Engineer: The target is the ATP synthase epsilon chain from Candidatus Pelagibacteraceae, and the binder is a 92-residue minibinder.

Target sequence: MQVDIVTPEKVLFSEKDISMVTIPGIEGQMGILDNHLPVVTFLKPGVINIEKSENKYFFTTGGVVDFKNNSLSILCQEVFDVKDFSDKQINNLKERANKKLEDTNSTDHDIFISNALIDELNLLKTK

Starting binder sequence: SAVQEIAEDVAAILRILKNANGELLRRGLRLLMQAVEGEGLDQLEADLVELIKRGHAEGKLTDEQFREAMRLAEIAFRQIHPEAARRRAARQ

Backbone model:
Amino acid sequence: MQVDIVTPEKVLFSEKDISMVTIPGIEGQMGILDNHLPVVTFLKPGVINIEKSENKYFFTTGGVVDFKNNSLSILCQEVFDVKDFSDKQINNLKERANKKLEDTNSTDHDIFISNALIDELNLLKTK
Amino acid sequence: SAVQEIAEDVAAILRILKNANGELLRRGLRLLMQAVEGEGLDQLEADLVELIKRGHAEGKLTDEQFREAMRLAEIAFRQIHPEAARRRAARQ
């Protein structure tokens, strides 16, 4: 299948012949295989795993996934290659999420996403 | 949630924009992410419609792409704001 990861600034990843992608879907972790049925879902914070000859791992803070015609589009606001994901970037994201939790104007969605982000970042730090 | 209810229609619009023009996709994605973070769901429909109309006027969308994207925007708005959509239809 064709796989694209796109941010508002650029196309971060674009490759064909991908066999499987695992995404952190809002309703749970989801595997998308070659010739999967059409699907649309939102991402919660977590790790995208792209399987090819060697797995590639991307951390996303959220987004939308669209699979149709054997083409997977992963549309993310922010995404980081996990191998280059520094402790400084992790701490900056945690600080931003904590500020959102303290903001009295935050919506229920903001609170859900901020808590999920902190939880996923803590998992990365412990490993 | 309201965002989850529109996910299919908004993703379909973004796919049309991706196939038509990468700049339109990036602008559409920015609008979606801004609406998800805030109270901008009412404004999301207006902003997407404006983006689609401007993209068409600039020659970045075919007539077929324009018609389908506008149809999907209408459907997405009804899912978020059924009462507002009914009032709009009644005035027309």
């Amino acid at each position: 299948m064709q796989v694209d990861i796109v941010t508002p600034e650029k196309v971060l990843f674009s490759e064909k012949d991908i066999s499987m992608v695992t995404i952190p879907g809002i309703e749970g972790q989801m595997g998308i295989l070659d010739n999967h049925l059409p699907v649309v879902t939102f991402l919660k914070p977590g790790v995208i795993n792209i399987e090819k000859s060697e797995n590639k791992y991307f951390f996303t803070t959220g987004g939308v996934v669209d699979f149709k015609n054997n083409s997977l589009s992963i549309l993310c606001q922010e995404v980081f290659d996990v191998k280059d994901f520094s402790d400084k970037q992790i701490n900056n994201l945690k600080e931003r999420a904590n500020k959102k939790l303290e903001d009295t104007n935050s919506t229920d969605h903001d609170i859900f996403i901020s808590n999920a982000l902190i939880d996923e970042l803590n998992l990365l730090k412990t490993k | 949630s309201a965002v989850q209810e529109i996910a299919e229609d908004v993703a379909a619009i973004l796919r049309i924009l991706k196939n038509a023009n990468g700049e339109l996709l990036r602008r559409g994605l920015r609008l979606l992410m801004q609406a998800v973070e805030g109270e901008g769901l009412d404004q999301l429909e207006a902003d997407l419609v404006e983006l689609i109309k401007r993209g068409h006027a600039e020659g970045k969308l075919t007539d077929e792409q324009f018609r389908e994207a506008m149809r999907l925007a209408e459907i997405a708005f009804r899912q978020i704001h059924p009462e507002a959509a009914r009032r709009r239809a009644a005035r027309q």

Structures and binding outcomes alike are computed, the outcomes from predicted interface scores, and nothing here has been measured. The first round pairs p.Arg15Ile with p.Glu37Lys. How does that compare with the starting design?

Analyst: The pair is predicted to destabilize the complex, so the starting design remains the reference. There, binder Arg15, on helix 1, forms a salt bridge with target Asp66 and lies against Lys68. Glu37, on helix 2, only grazes Gln77. The variant's placement is too uncertain to read new contacts. Isoleucine has no charge to offer Asp66, which probably contributes, but the two substitutions are not separated.

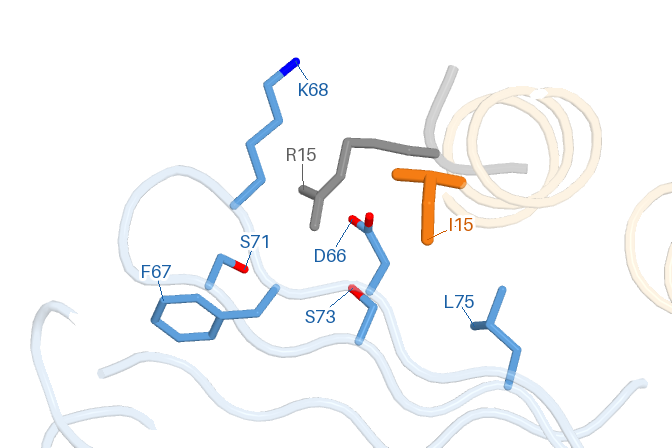
Close-up of p.Arg15Ile near target Asp66 and Lys68, with the old side chain gray, the new one orange and target residues blue. Throughout, dashed lines are the polar contacts of just the one model drawn; the discussion ignores those that don't recur across predictions.

Engineer: Next, on helix 2, p.Leu25Arg comes with p.Arg30Trp. What happens?

Analyst: Again the complex is predicted to be destabilized, and the reference stands. Binder Leu25 rests against target Val6, while Arg30 has only marginal contact with Pro8 and Glu9. No reliable pose shows what replaces them. A likely cost is putting a charged side chain where an apolar leucine met apolar Val6, though Trp30 may share the blame.

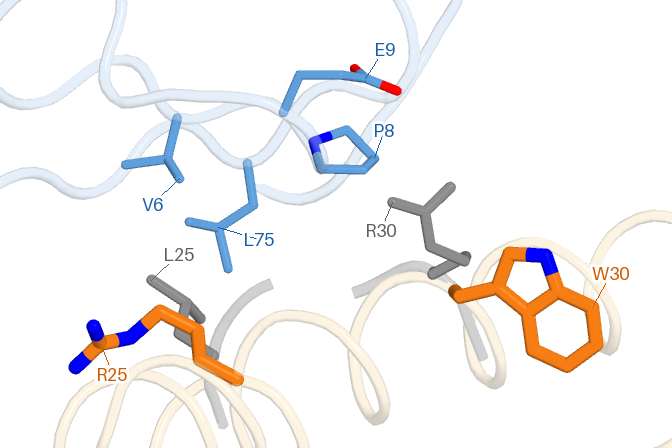
Close-up of p.Leu25Arg and p.Arg30Trp, laid onto the earlier design's pose, with target Val6, Pro8, Glu9 and Leu75.

Engineer: What about two helix 1 substitutions, p.Asp9Thr and p.Asn19Glu?

Analyst: Together they are predicted to stabilize the complex strongly, and both carry forward into the new reference. Neither position touches the target steadily before or after. Elsewhere, binder Ile6 now meets target Phe42, and Arg26 reaches Val6 and Thr7. Those contacts accompany the gain, but they don't show how residues 9 and 19 produce it, or which matters more.

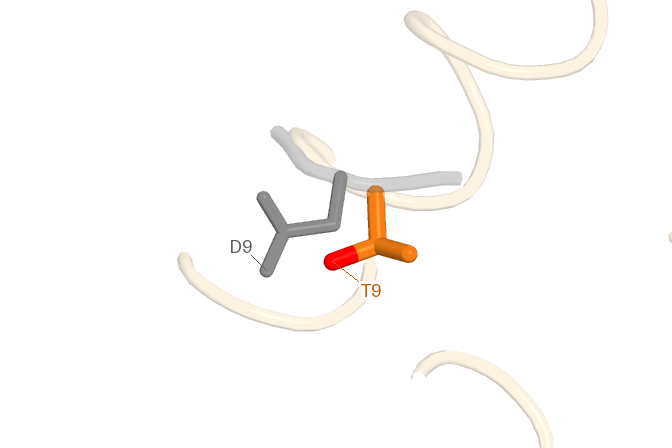
Close-up of p.Asp9Thr, with no target residue close enough to be drawn.

Engineer: Against that reference, how do p.Arg15Tyr and p.Arg26Val do?

Analyst: This round is predicted to destabilize the complex strongly, so neither is kept. Arg15 pairs with target Asp66 and also lies along Lys68, despite their like charges. Arg26, on helix 2, spans Val6, Thr7, Pro8 and Lys10. The variant has no dependable pose. Both substitutions remove a positive charge, and losing the partner for Asp66 is probably part of the cost.

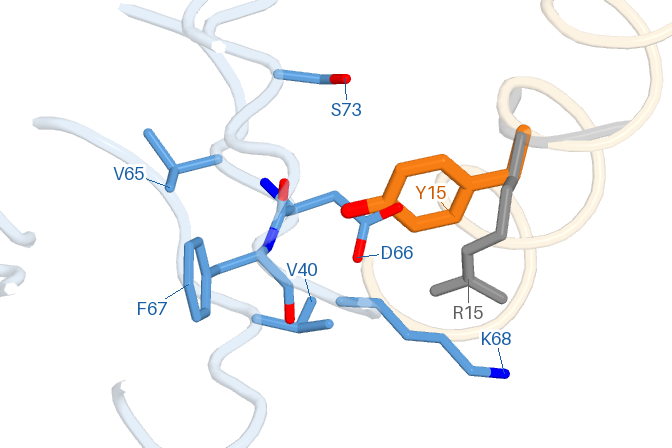
Close-up of p.Arg15Tyr, laid onto the earlier design's pose, with target Asp66, Lys68 and neighbouring residues.

Engineer: Then p.Met33Lys on helix 2, with p.Arg91Asn in the loop near the binder's end?

Analyst: A strong destabilization of the complex is predicted, and the reference is unchanged. Met33 nestles against target Gly63, Val64 and Gln77, while Arg91 lies along Asn105, Ser106 and Thr107. The new contacts cannot be read with confidence. Lysine's charge probably suits the surface around Val64 less well than methionine does, but the shorter Asn91 could also contribute.

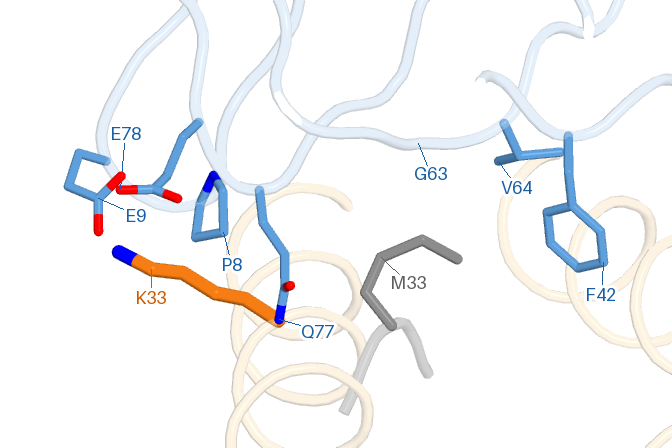
Close-up of p.Met33Lys, laid onto the earlier design's pose, with target Gly63, Val64, Gln77 and nearby residues.

Engineer: Back on helix 1, what do p.Ile6Asp and p.Ala7Asn do?

Analyst: They are predicted to destabilize the complex strongly, leaving the reference in place. Both original residues sit against target Phe42, and the variant's own arrangement is unclear. Replacing two apolar side chains with polar ones, one of them charged, is a plausible reason for the loss beside an aromatic ring.

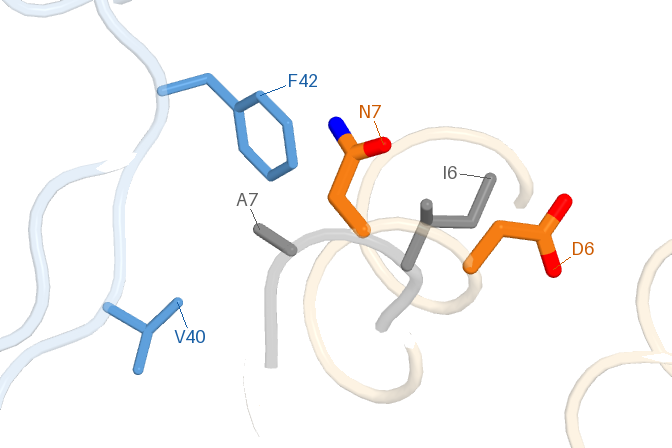
Close-up of p.Ala7Asn and p.Ile6Asp with target Val40 and Phe42.

Engineer: The next pair is p.Glu8Lys and p.Arg15Ser, also on helix 1. Does it improve on the reference?

Analyst: No, the complex is predicted to be strongly destabilized, and both are dropped. Glu8 lies against target Val40, while Arg15 has its salt bridge to Asp66 and its contact with Lys68. The modelled pose is not trustworthy enough to show what follows. Serine, like isoleucine and tyrosine before it, cannot supply Asp66 with a positive charge, a likely but unisolated cause.

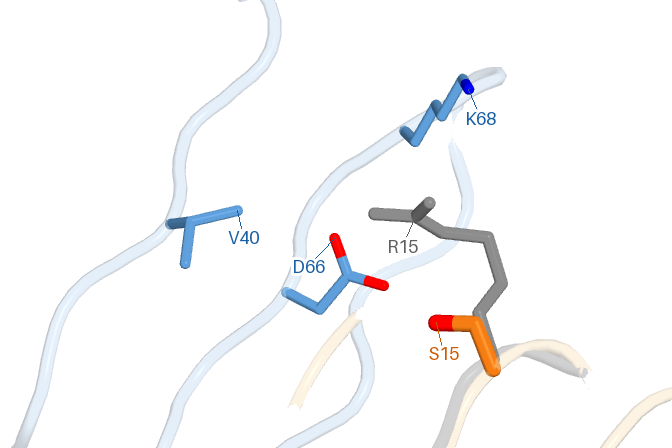
Close-up of p.Arg15Ser, laid onto the earlier design's pose, with target Val40, Asp66 and Lys68.

Engineer: How about p.Gln4Lys on helix 1 with p.Arg87Ala on helix 4?

Analyst: The prediction is a strongly destabilized complex, so the reference holds. The Gln4 side chain hydrogen-bonds to the backbone of target Val40; Lys4 leaves only a slight contact there. Arg87 touches Thr107 and His109, whereas Ala87 reaches neither steadily, probably because it is so short. Leu32 gains Val64, but Ile6 loses Phe42, and Leu14 and Leu25 both lose Leu75.

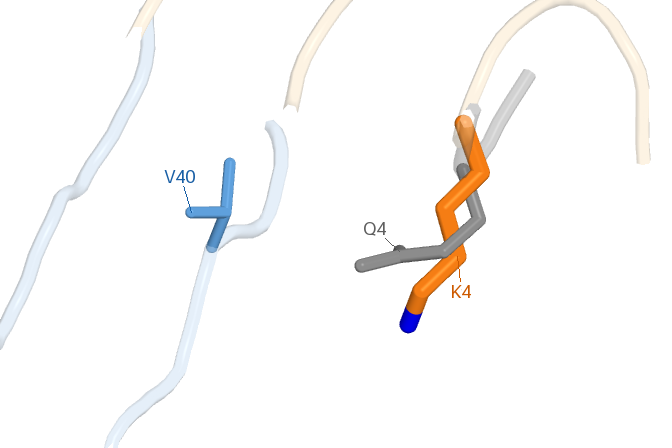
Close-up of p.Gln4Lys beside target Val40.

Engineer: On helix 2, p.Leu25Gln is combined with p.Leu29Val. What is the effect?

Analyst: Stability is predicted to be about the same, so the reference is retained. Gln25 keeps target Val6 but gives up Leu75, while Val29 still meets Thr7, Pro8 and Leu75. Around them, Leu32 gains Val64 and Met33 gains Leu75 and Cys76; Ile6 loses Phe42, Leu14 loses Leu75, and Lys18 loses its hydrogen bond to Ser73. The gains may offset the losses.

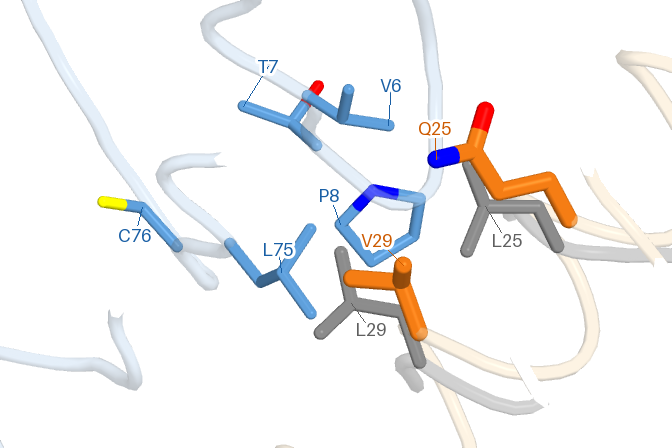
Close-up of p.Leu29Val and p.Leu25Gln with target Val6, Thr7, Pro8, Leu75 and Cys76.

Engineer: Same helix, now with p.Arg26Gln and p.Leu29Trp?

Analyst: That combination is predicted to destabilize the complex strongly and goes no further. Arg26 covers target Val6, Thr7, Pro8 and Lys10, next to Leu29 on Thr7, Pro8 and Leu75. No settled pose emerges for the replacements. Tryptophan is much bulkier than leucine or valine, so crowding at position 29 is a reasonable suspicion, alongside the loss of Arg26.

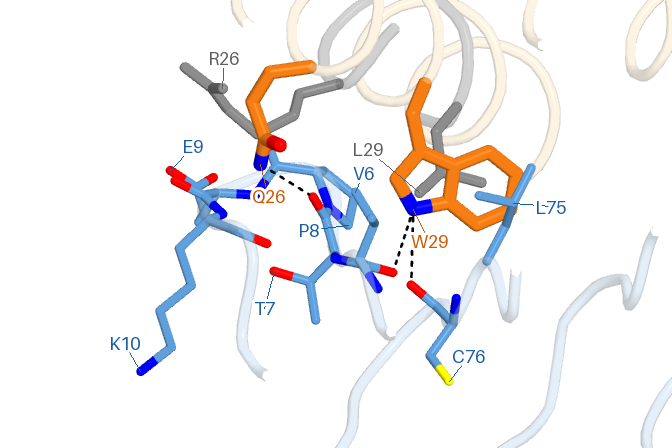
Close-up of p.Leu29Trp and p.Arg26Gln with target Val6, Thr7, Pro8, Lys10, Leu75 and nearby residues.

Engineer: Helix 1 again: p.Leu14Thr and p.Lys18Arg. Is the conservative charge swap at 18 helpful?

Analyst: Not in this pairing, which is predicted to destabilize the complex strongly; the reference stays. Thr14 still touches target Leu75. Arg18 preserves the salt bridge to Asp4 and the hydrogen bond to Ser73, with added contact along Asp4. Nearby, Arg15 loses Lys68, Leu25 loses Leu75 and Arg26 loses Val6. Threonine's smaller, more polar side chain may serve Leu75 poorly, but the retained contacts don't account for so large a drop.

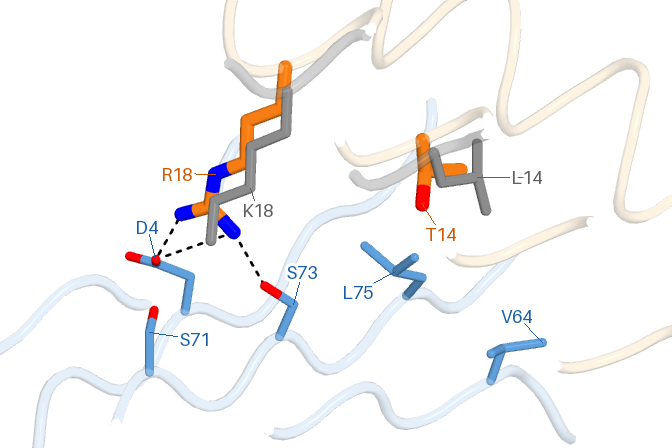
Close-up of p.Lys18Arg and p.Leu14Thr with target Asp4, Ser73, Leu75 and nearby residues.

Engineer: What do p.Val36Thr on helix 2 and p.His81Arg on helix 4 change?

Analyst: The two are predicted to stabilize the complex, a plain gain, and both enter the reference alongside Thr9 and Glu19. Thr36 touches target Phe42 just as Val36 did. Neither His81 nor Arg81 makes steady contact with the target. The interface therefore doesn't explain the improvement, and it cannot be assigned to either substitution.

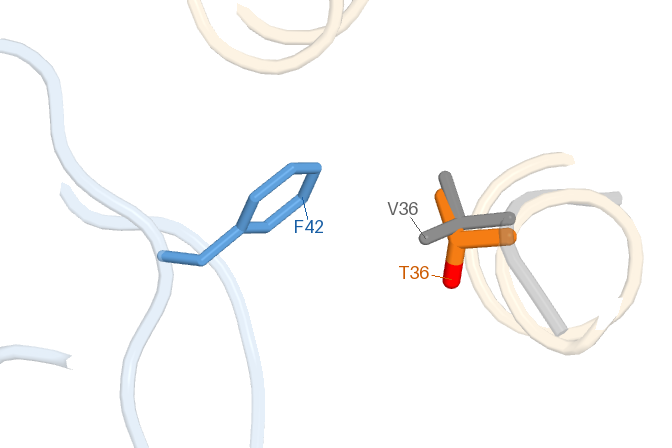
Close-up of p.Val36Thr beside target Phe42.

Engineer: With that as the reference, how do p.Val3Glu on helix 1 and p.Ala90Arg on helix 4 compare?

Analyst: They are predicted to leave stability essentially unchanged, so they are not adopted. Glu3 keeps the contact with target Phe42 that Val3 had, and residue 90 only brushes Asp108 either way. The preserved contacts fit the neutral result. Position 3 seems to accept a polar side chain in this pairing.

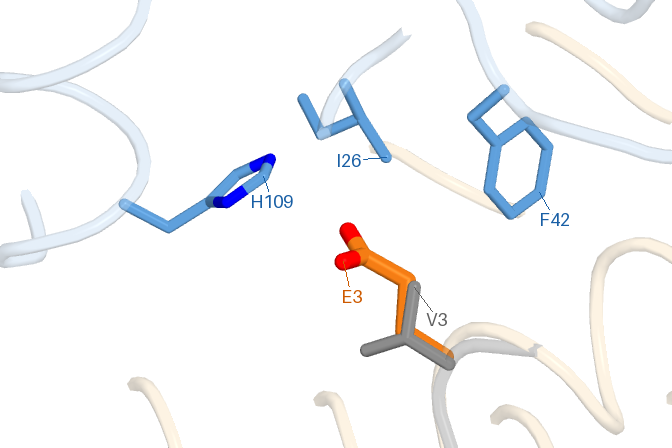
Close-up of p.Val3Glu with target Ile26, Phe42 and His109.

Engineer: Another aromatic at 29: p.Leu29Phe, with p.Gln92Pro at the binder's last residue?

Analyst: A strong destabilization of the complex is predicted, leaving the reference as it was. Phe29 reaches target Pro8, Gly63, Val64, Leu75, Cys76 and Gln77 but loses Thr7. Pro92 merely grazes Asp108, where Gln92 grazed Thr104. Arg15 gains contact along Asp66 but loses Lys68; Arg26 gains Glu9; Leu25 loses Val6; and Met33 trades Val64 for Phe42. The larger ring probably disturbs its neighbours, so wider contact isn't enough.

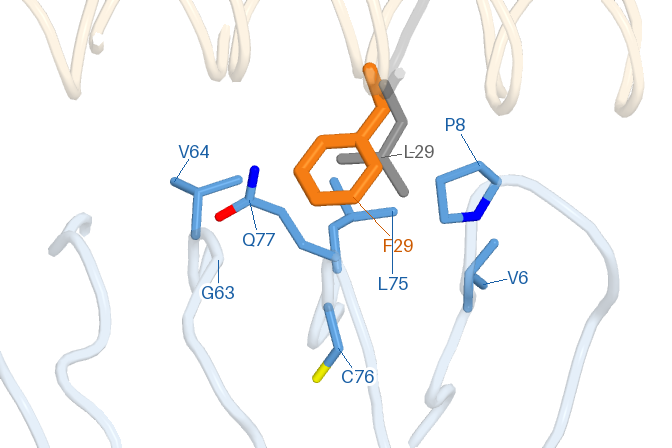
Close-up of p.Leu29Phe with target Pro8, Gly63, Val64, Leu75, Cys76, Gln77 and Val6.

Engineer: Two adopted positions are now reversed: p.Glu19Asn and p.Thr36Val. Does the complex need Glu19 and Thr36?

Analyst: Apparently not as a pair, since reversing both is predicted to have almost no effect on stability. The reference keeps them anyway. Residue 19 still has no steady target contact, and Val36 touches target Phe42 as Thr36 does. This hints that Thr9 and Arg81 may matter more to the earlier gains, but neither has been tested alone.

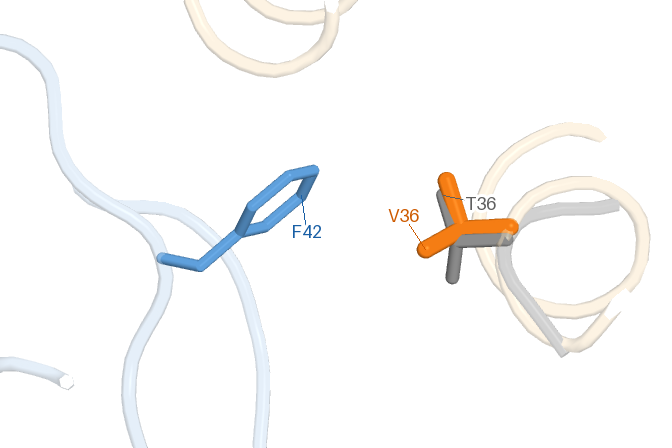
Close-up of p.Thr36Val beside target Phe42.

Engineer: What if helix 1 stays apolar, with p.Ile6Val and p.Ala7Leu?

Analyst: Even so, the complex is predicted to be strongly destabilized, and the reference is kept. Val6 loses steady contact with the target, while Leu7 spreads over Val40, Thr41, Phe42 and Val64. Arg15 gains contact along Asp66, but Val3 loses Phe42, and Leu14 and Leu25 lose Leu75. The larger leucine may push the helix off its preferred fit.

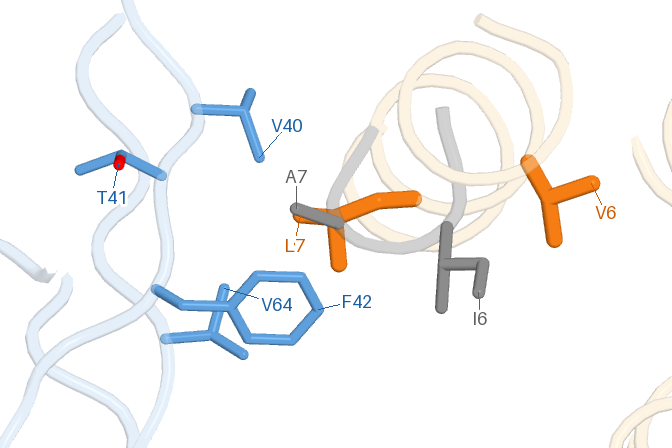
Close-up of p.Ala7Leu and p.Ile6Val with target Val40, Thr41, Phe42 and Val64.

Engineer: Valine returns at 26 with a new partner: p.Arg26Val and p.Arg88Asn. Any better?

Analyst: It is still predicted to destabilize the complex strongly, so the reference is untouched. Val26 retains only target Pro8, losing Val6, Thr7 and Lys10. Residue 88, on helix 4, has the same faint contact with Thr107 before and after. Arg15 loses Lys68, and Leu25 loses Val6 and Leu75. Valine is probably too short to cover what arginine covers.

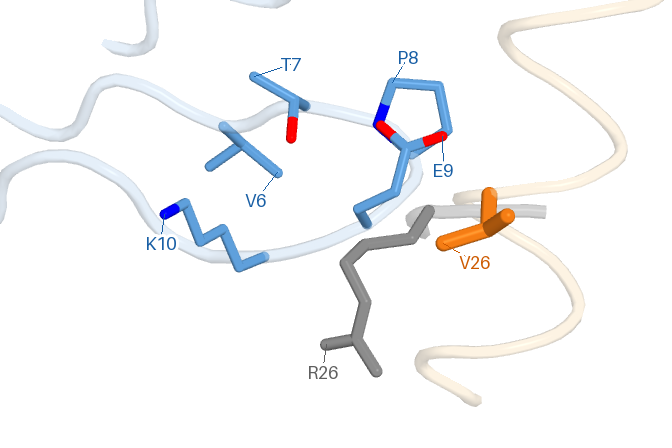
Close-up of p.Arg26Val with target Val6, Thr7, Pro8, Glu9 and Lys10.

Engineer: And p.Ala7Glu with p.Arg91Asn?

Analyst: The complex is predicted to be strongly destabilized, despite new hydrogen bonds, and neither is kept. The Glu7 side chain bonds to the backbone of target Phe42 and touches Thr41; Asn91 bonds to the backbone of Ser106 and meets Thr107 instead of Asn105. Meanwhile Val3 loses Phe42, Gln4 loses its hydrogen bond at Val40, and Leu25 loses Leu75. The larger, charged Glu7 may upset that packing.

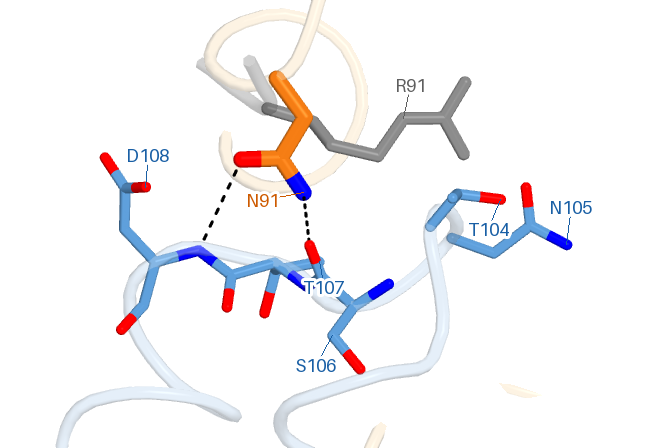
Close-up of p.Arg91Asn with target Thr104, Asn105, Ser106, Thr107 and Asp108.

Engineer: How do two aromatics fare, p.Glu8Trp on helix 1 and p.Arg26Tyr on helix 2?

Analyst: They are predicted to destabilize the complex strongly, and the reference remains. Trp8 still meets target Val40, and Tyr26 keeps Val6, Pro8 and Lys10 but not Thr7. Ala7 gains Thr41 and Arg91 gains a hydrogen bond to the backbone of Ser106, while Arg15 loses Lys68 and Leu25 loses Leu75. Tryptophan's bulk may strain the helix 1 contact, but the direct contacts explain little of the loss.

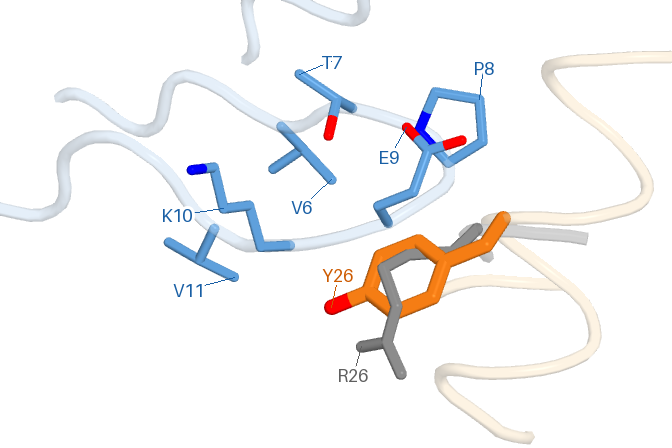
Close-up of p.Arg26Tyr with target Val6, Thr7, Pro8, Lys10 and nearby residues.

Engineer: Which design is best overall?

Analyst: The reference carrying p.Asp9Thr, p.Asn19Glu, p.Val36Thr and p.His81Arg, predicted to form a far more stable complex than the start.

Final binder sequence: SAVQEIAETVAAILRILKEANGELLRRGLRLLMQATEGEGLDQLEADLVELIKRGHAEGKLTDEQFREAMRLAEIAFRQIRPEAARRRAARQ

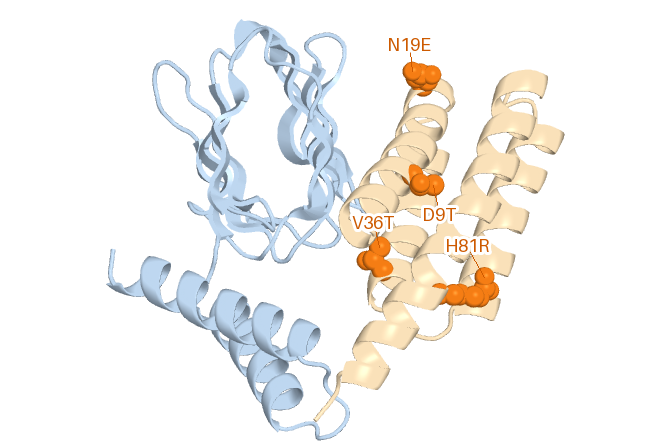
The whole final complex, with the target pale blue, the binder pale orange and the side chains that differ from the start shown as orange spheres.

Engineer: What does this target want from a binder?

Analyst: The predictions favor a close-fitting pair of helices with charges in specific places. On helix 1, keep small Ala7 and apolar Ile6 at target Phe42; polar or larger replacements at 7 fare badly in every pairing. Keep Arg15 for Asp66, since no uncharged substitute succeeds, and Lys18 for Asp4 and Ser73. Gln4 and Glu8 near Val40 also look worth retaining.

On helix 2, Arg26 is best left to span Val6 to Lys10: valine, glutamine and tyrosine all accompany large losses. Position 29 wants a modest apolar side chain, leucine or valine, rather than a bulky aromatic. Position 25 may accept glutamine but probably not arginine, and Met33 looks better than lysine near Val64. Farther along, Arg87 and Arg91 appear useful around Asn105 to His109.

Positions 3 and 36 look more forgiving at Phe42. Most losses come from paired substitutions, so single changes would be needed to assign blame. Finally, the largest gain involves residues without steady target contact, so positions outside the interface deserve attention too.